# Variants of a nanobody against a bacterial cyclase

The target was a cyclase from the Terrabacteria group.

Target sequence: MATMFVKHTVNDYASWKRVYDDFAQYRKENGVTGASVHRDAADPNTLVVTHQFGSLSQAQAFANSEELKSTMEKAGVSGPPEIWFTEDVESTPY

Starting nanobody, numbered sequentially along the chain: EVQLVESGGGVVQPGGSLRLSCAASGFTSDIFFMYWYRQAAGIERELIASIIGDSNPNYVDSVKGRFTISRDNSENTMYLQMNSLRAEDTGLYYCAAWQVIVSKGRSEIYWGQGTLVTVSS

The predicted pose of the binder on its target:
């Protein structure tokens, strides 16, 4: 199990969210098994987004896809995104 | 070795024009996202323009209508045409390039050394 992290700033959250939601089917078809969206508490147009995958190779292929790059452009992401990957170790509901 | 080299800076009077270039070399895959930043004395480096793929460029409000970013699709070379220059445009101008690096499992941003633009009468 792997998680892709994205940190980026957006021009307008509502516009970004509409584009993000429209991309949901592509995420499902390309191996995303879960996602979370977080807004920075001090700067709510800076977002941290997580996507879970069954494997690291699926996550890396998704991150390099032309479809994701096009969607970031359409969504109004300003400045360079930060993207990194982790191996999942545990997740504990309380 | 990955390199970004800016050129075209210089001294110009208010209302004048300059064209900056950013030549990218040593990249093993296509550069998709490129940026211009500027840094005035005593201020943090700020994003002023971006070009993503072959799409429409984006600008901060302070340069809209005066600056034009463009990219030569075949040469990994980016340009910034700066018109109607003002004293507040004085600063060090950096290009930047962004990629996801598969072997490192993360994105990286690469910076040039910067080219100086001075707008003074």
């Amino acid at each position: 199990m792997a998680t892709m992290f994205v940190k980026h700033t957006v021009n307008d959250y509502a516009s970004w969210k509409r584009v993000y939601d429209d991309f949901a089917q592509y995420r499902k078809e390309n191996g995303v098994t879960g996602a979370s969206v977080h807004r920075d508490a001090a700067d709510p147009n800076t977002l941290v987004v997580t996507h879970q995958f069954g494997s690291l190779s699926q996550a890396q292929a998704f991150a390099n896809s032309e479809e994701l790059k096009s969607t970031m452009e359409k969504a109004g992401v300003s400045g360079p995104p930060e993207i990194w990957f982790t191996e999942d170790v545990e997740s504990t509901p309380y | 070795e990955v390199q970004l080299v800016e050129s075209g800076g210089g001294v110009v009077q208010p209302g004048g024009s300059l064209r900056l270039s950013c030549a990218a070399s040593g990249f093993t895959s296509d550069i998709f996202f490129m940026y211009w930043y500027r840094q005035a004395a005593g201020i943090e480096r700020e994003l002023i323009a971006s070009i993503i793929g072959d799409s429409n460029p984006n600008y901060v409000d302070s340069v809209k209508g005066r600056f034009t970013i463009s990219r030569d699709n075949s040469e990994n070379t980016m340009y910034l045409q700066m018109n109607s220059l003002r004293a507040e445009d004085t600063g060090l101008y950096y290009c930047a390039a962004w990629q996801v690096i598969v072997s490192k499992g993360r994105s990286e941003i690469y910076w040039g050394q910067g080219t100086l633009v001075t707008v003074s009468s």

Every structure and every effect on binding described here came from calculation, and none was measured.

Round 1. The binder changes F32P in CDR1 and W98L in CDR3 together left computed binding about the same. F32 had rested against target K69, whereas proline found no steady partner. W98 had covered target P80, P81 and I83 and hydrogen-bonded to the P81 backbone. Leucine, smaller and without a side-chain donor, kept only the proline contacts. The contacts did not explain why these losses cost so little. With no gain, the changes were dropped, and the starting design remained the running best.

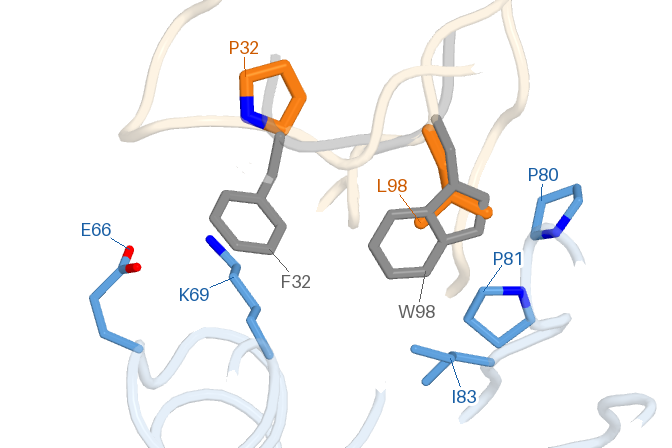
Changes F32P and W98L near target E66, K69, P80, P81 and I83, with old side chains in gray, new ones in orange and target residues in blue. Only one of the repeated predictions is pictured each time, with dashes for its possible hydrogen bonds; the description keeps to bonds found in a majority of the models.

Round 2. V102I, in CDR3, was neither favored nor disfavored by the calculation. Valine had only grazed the helical target residues Q60 and N64, and isoleucine, larger by one carbon, settled against Q60. The closer fit apparently added little, and valine stayed.

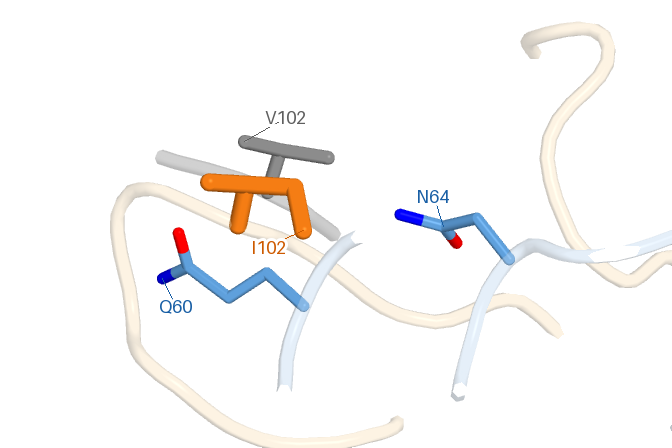
V102I beside target Q60 and N64.

Round 3. A variant combining F32Y with R106L in CDR3 underperformed the running best in silico. Tyrosine kept the contact with target K69 and added packing and a hydrogen bond to target E66. R106 had lain against W84 on a target strand, but leucine only brushed that residue and its neighbor I83. Arginine's long chain and flat charged tip suit an indole ring, so losing this pairing was the likelier cause, although the changes were not separated.

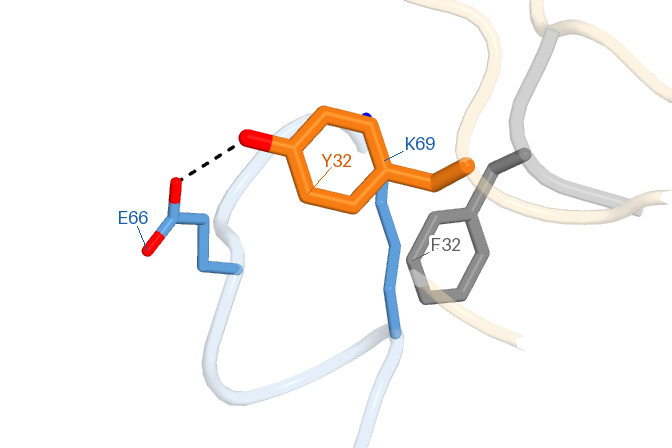
F32Y with target E66 and K69.

Round 4. With S55N in CDR2, computed binding held roughly level. Serine had made glancing contact with target E73, and asparagine made no lasting contact. There was probably little to lose at this edge of the interface, and the change was not kept.

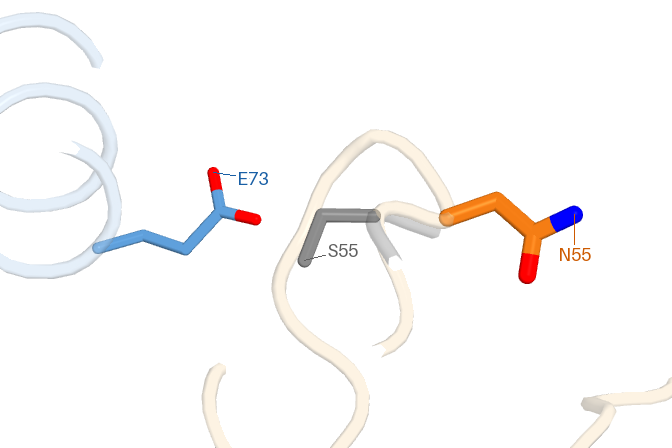
S55N near target E73.

Round 5. The CDR3 changes V100S and R106V were strongly disfavored by the calculation. Beforehand, V100 had sat loosely by target A63, N64 and I83, and R106 against target W84. The variant could not be placed reliably on the target, so its contacts were unknown. Removing nonpolar surface at 100 while shortening 106 may have left the loop too little support, but neither change could be blamed alone.

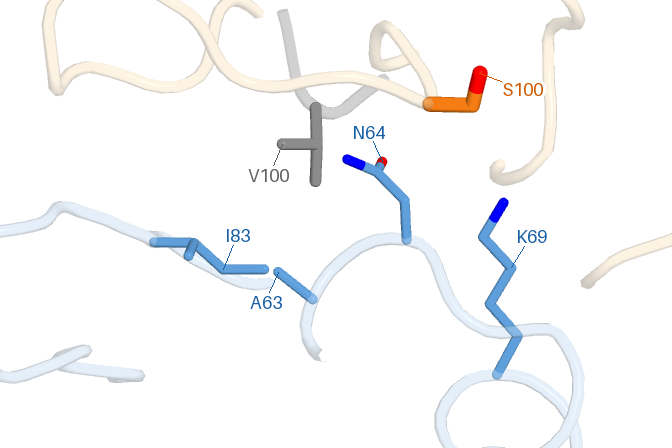
V100S with target A63, N64, K69 and I83.

Round 6. G105N, also in CDR3, sent computed binding sharply up. Glycine had only skimmed target Q60, W84 and F85. Asparagine hydrogen-bonded to Q60, lay against F85 and formed a main-chain hydrogen bond with the F85 backbone. The gain plausibly came from having a side chain that could engage both the helix and the strand of the target, which glycine lacks. This variant became the running best.

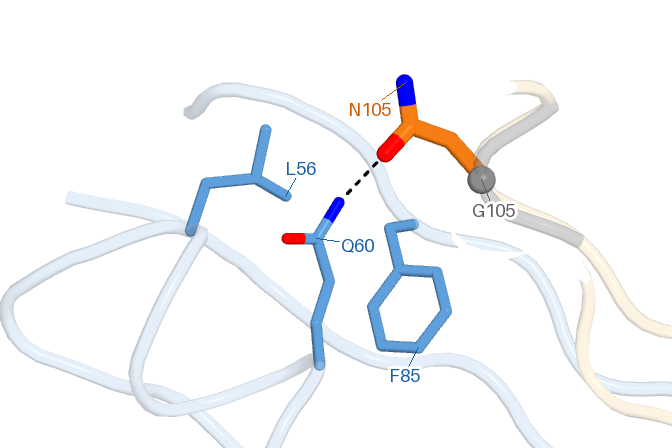
G105N among target L56, Q60 and F85.

Round 7. When I52F in CDR2 was paired with W98P, computed binding went far down. Phenylalanine leaned on target E73 as isoleucine had. Proline at 98 retained target P80 but gave up P81 and I83, along with the hydrogen bond to the P81 backbone. Binder Y35 gained a bond to the backbone of target G79, evidently too little to compensate. Proline donates no hydrogen bond and restricts the main chain, making it the more probable cause, though I52F was never tested alone.

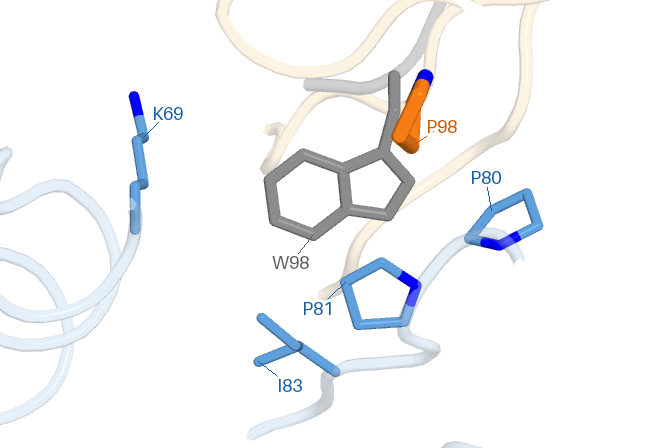
W98P with target K69, P80, P81 and I83.

Round 8. The S55T variant performed on a par with the running best in silico. Neither serine nor threonine held a steady contact with the target in this setting, so the extra methyl group presumably had little to act on. Elsewhere, binder V100 came against target A63. The change was set aside.

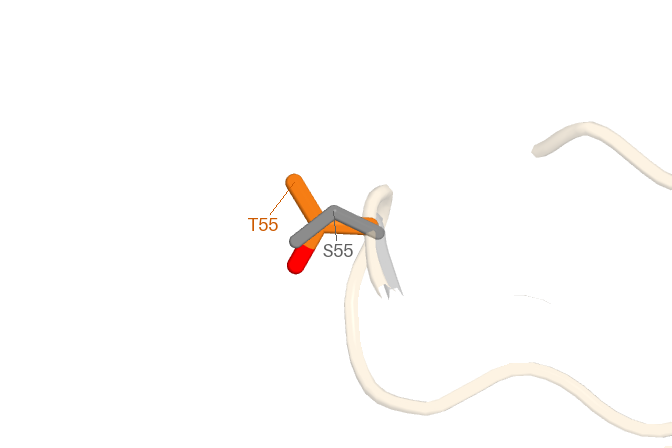
S55T, with no target residue near enough to be drawn.

Round 9. The calculation disfavored F32Y combined with W98F. Tyrosine met target K69 just as phenylalanine had. F98 still covered target P80, P81 and I83, but it lacked the indole NH, and the hydrogen bond to the P81 backbone disappeared. Binder F33 also lost touch with P81. A looser hold around this proline might explain the decline, but the bond alone could not, since round 1 had lost it without evident cost.

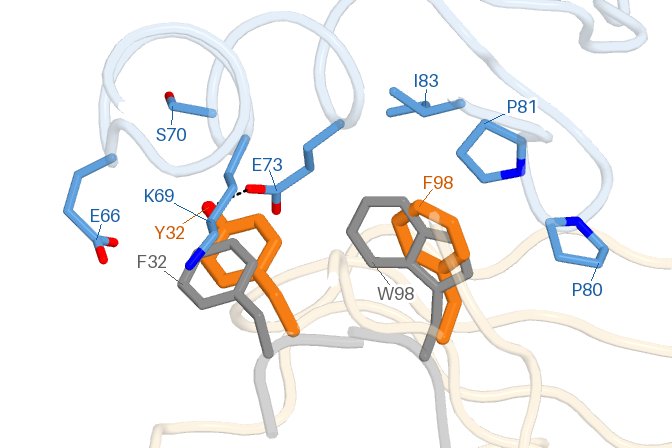
F32Y and W98F with target E66, K69, S70, E73, P80, P81 and I83.

Round 10. Computed binding went down with Y35I in CDR1. The tyrosine had spanned G79 and P80 in a target loop, while isoleucine reached only P80. Binder F33 picked up contacts with target V77, G79 and P80 without making up the difference. A flat ring can lie closely over glycine and proline, which probably suited this surface better than a short, branched chain. Y35 was retained.

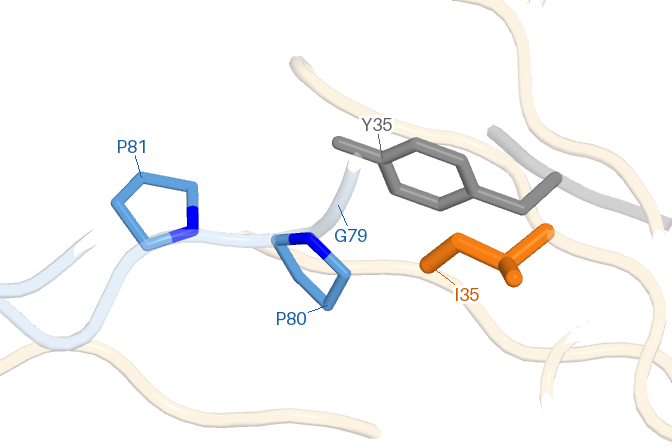
Y35I beside target G79, P80 and P81.

Round 11. F32N made no appreciable difference to computed binding. Asparagine rested against target K69 as the aromatic ring had, suggesting that this contact did not require a large hydrophobic side chain. The running best was still the design from round 6.

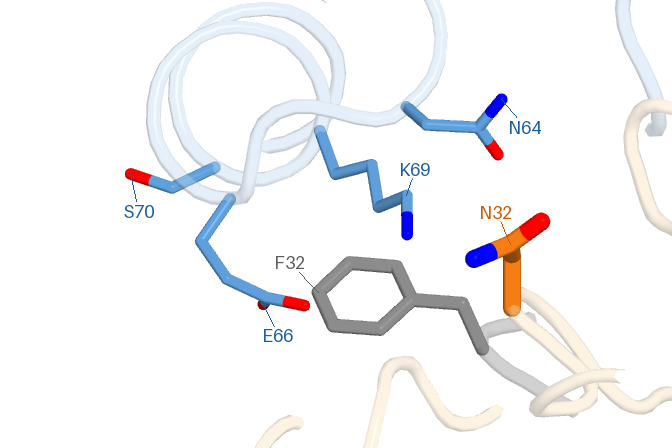
F32N with target N64, E66, K69 and S70.

Round 12. W98L together with the reversion N105G underperformed by a wide margin in silico. Leucine touched only target P81 and made no bond to its backbone. Glycine kept the main-chain bond with target F85 but lost the packing on that residue and the hydrogen bond to target Q60. Binder V100 also came away from F85. Given rounds 1 and 6, removal of the side chain at 105 probably accounted for much of the fall.

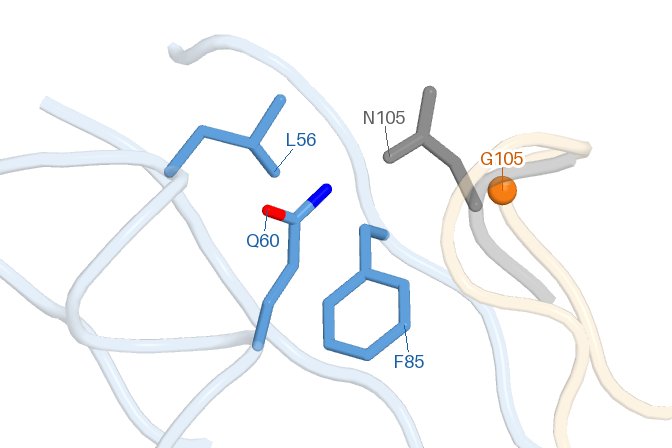
N105G with target L56, Q60 and F85.

Round 13. Pairing W98F with N105G drove computed binding steeply down. Phenylalanine preserved the packing on target P80, P81 and I83, though not the hydrogen bond, and binder F33 lost P81. Glycine again held only the main-chain bond to target F85. An aromatic ring at 98 and backbone pairing at 105 were therefore not enough to match the running best.

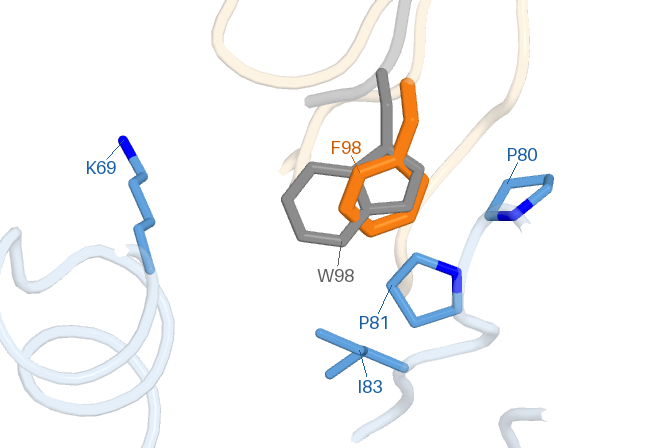
W98F near target K69, P80, P81 and I83.

Round 14. V102N with R106F was heavily disfavored by the calculation. V102 had lightly touched target Q60 and N64, and R106 had lain on target W84. No dependable arrangement of the new complex emerged, so contacts could not explain the result. As in round 5, arginine had been replaced alongside another CDR3 residue, which pointed to position 106 without isolating it.

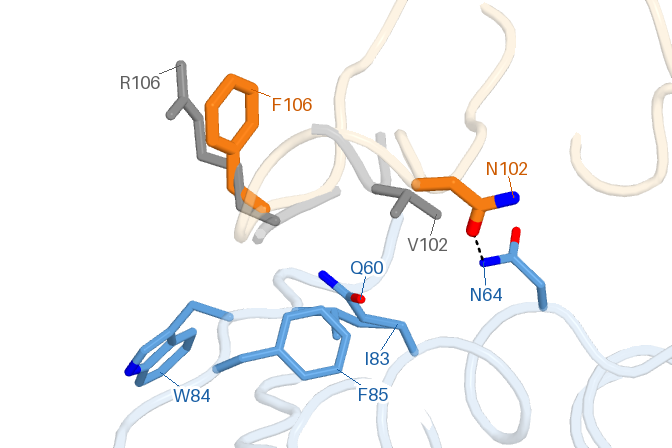
V102N and R106F with target Q60, N64, I83, W84 and F85.

Round 15. After N105W, computed binding stayed about where it was. Tryptophan gave up the hydrogen bond to target Q60 but spread across target L56, Q60 and F85 and kept the main-chain bond to F85. Binder V102 also closed against Q60. Broader packing seemed to substitute for the polar interaction, so very different side chains could serve here. Asparagine remained in the running best.

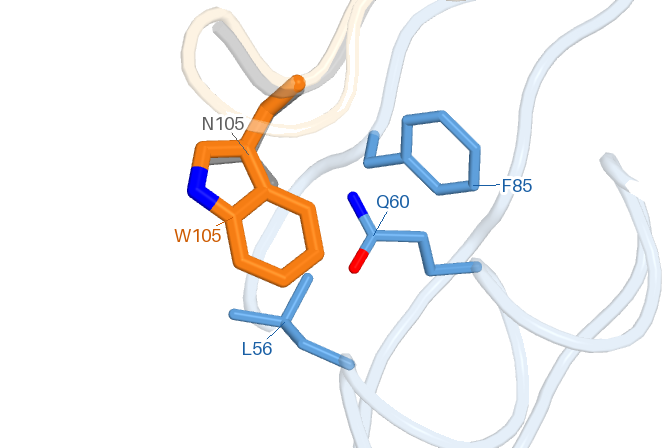
N105W among target L56, Q60 and F85.

Round 16. On its own, R106G underperformed in silico. The packing on target W84 gave way to faint contacts with target I83, W84 and F85. Next door, binder N105 lost its bond to target Q60 and exchanged its main-chain pairing with F85 for a different hydrogen bond to that backbone, while binder V102 moved against Q60. This single change suggested that arginine both covered W84 and helped hold the neighboring residue in position.

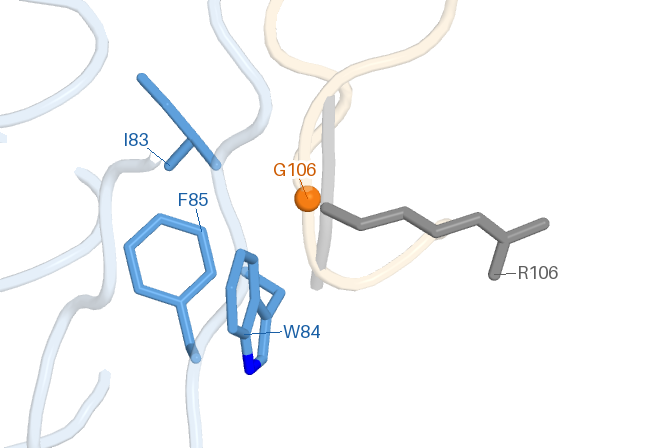
R106G beside target I83, W84 and F85.

Round 17. The CDR3 pair V100F and I109L was favored by the calculation. In the running best, valine had contacted target N64 and F85, and the larger phenylalanine extended this to A63 and I83, bridging helix and strand. Leucine at 109 met target P80 as isoleucine had. Binder F32 also gained target E73, and binder V102 gained target Q60 and N64. Better filling by the ring at 100 was the likely reason, although no variant separated the changes. Both were carried forward.

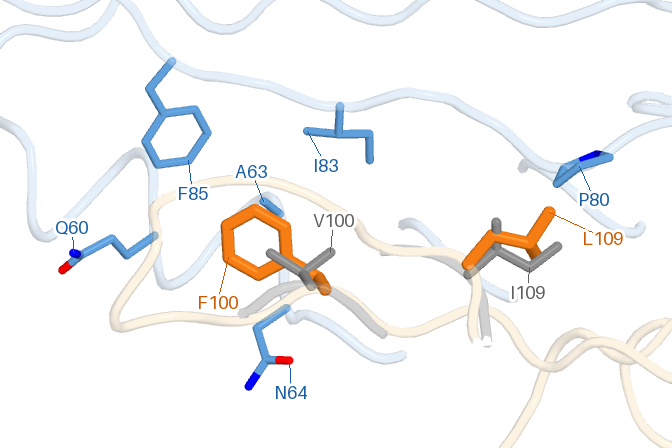
V100F and I109L with target Q60, A63, N64, P80, I83 and F85.

Round 18. With S55T and P57K in CDR2, computed binding went up. Serine had barely reached target E73, whereas threonine hydrogen-bonded to it through both side chain and backbone. Binder D54 added a backbone bond to E73, and binder I52 gained target V77 and S78. Neither proline nor lysine at 57 had a steady target contact. Because S55T had been neutral in round 8, removing proline may have let the loop settle closer, but that earlier design also lacked the changes of round 17. Both T55 and K57 were kept.

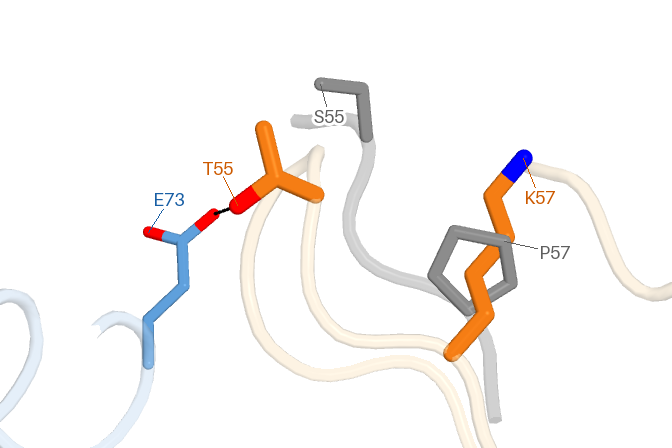
S55T and P57K near target E73.

The best design overall came from round 18 and carried S55T, P57K, V100F, G105N and I109L. It far outperformed the starting nanobody in silico, and its interface was predicted with confidence.

Final sequence: EVQLVESGGGVVQPGGSLRLSCAASGFTSDIFFMYWYRQAAGIERELIASIIGDTNKNYVDSVKGRFTISRDNSENTMYLQMNSLRAEDTGLYYCAAWQFIVSKNRSELYWGQGTLVTVSS

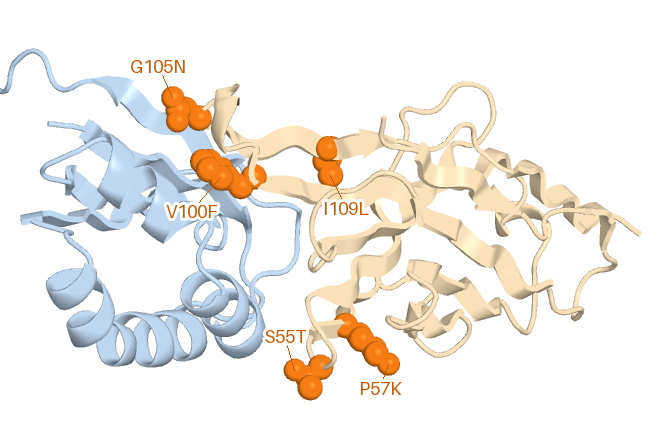
The whole final complex, with the target in pale blue, the binder in pale orange and side chains that differ from the start as orange spheres.

Against this target, the predictions favored a CDR3 that followed the target strand from I83 to F85, with main-chain hydrogen bonds from binder positions 105 and 107. Position 105 needed a side chain reaching target Q60 and F85, and asparagine and tryptophan served about equally. Arginine was preferred at 106, against target W84. Phenylalanine at 100, tested together with leucine at 109, filled the space between the target's helix and strand.

Over the target loop from G79 to P81, the favored design kept aromatic residues at binder positions 33, 35 and 98, although 33 was never varied and 98 only alongside other changes. In CDR2, the predictions favored hydrogen-bond donors facing target E73, obtained with T55 and K57 together. Binder position 32 appeared tolerant, and slightly more bulk at 102 brought no gain. The calculations argued against glycine at 105, replacement of R106 and isoleucine in place of Y35, and, less directly, against proline or phenylalanine at 98.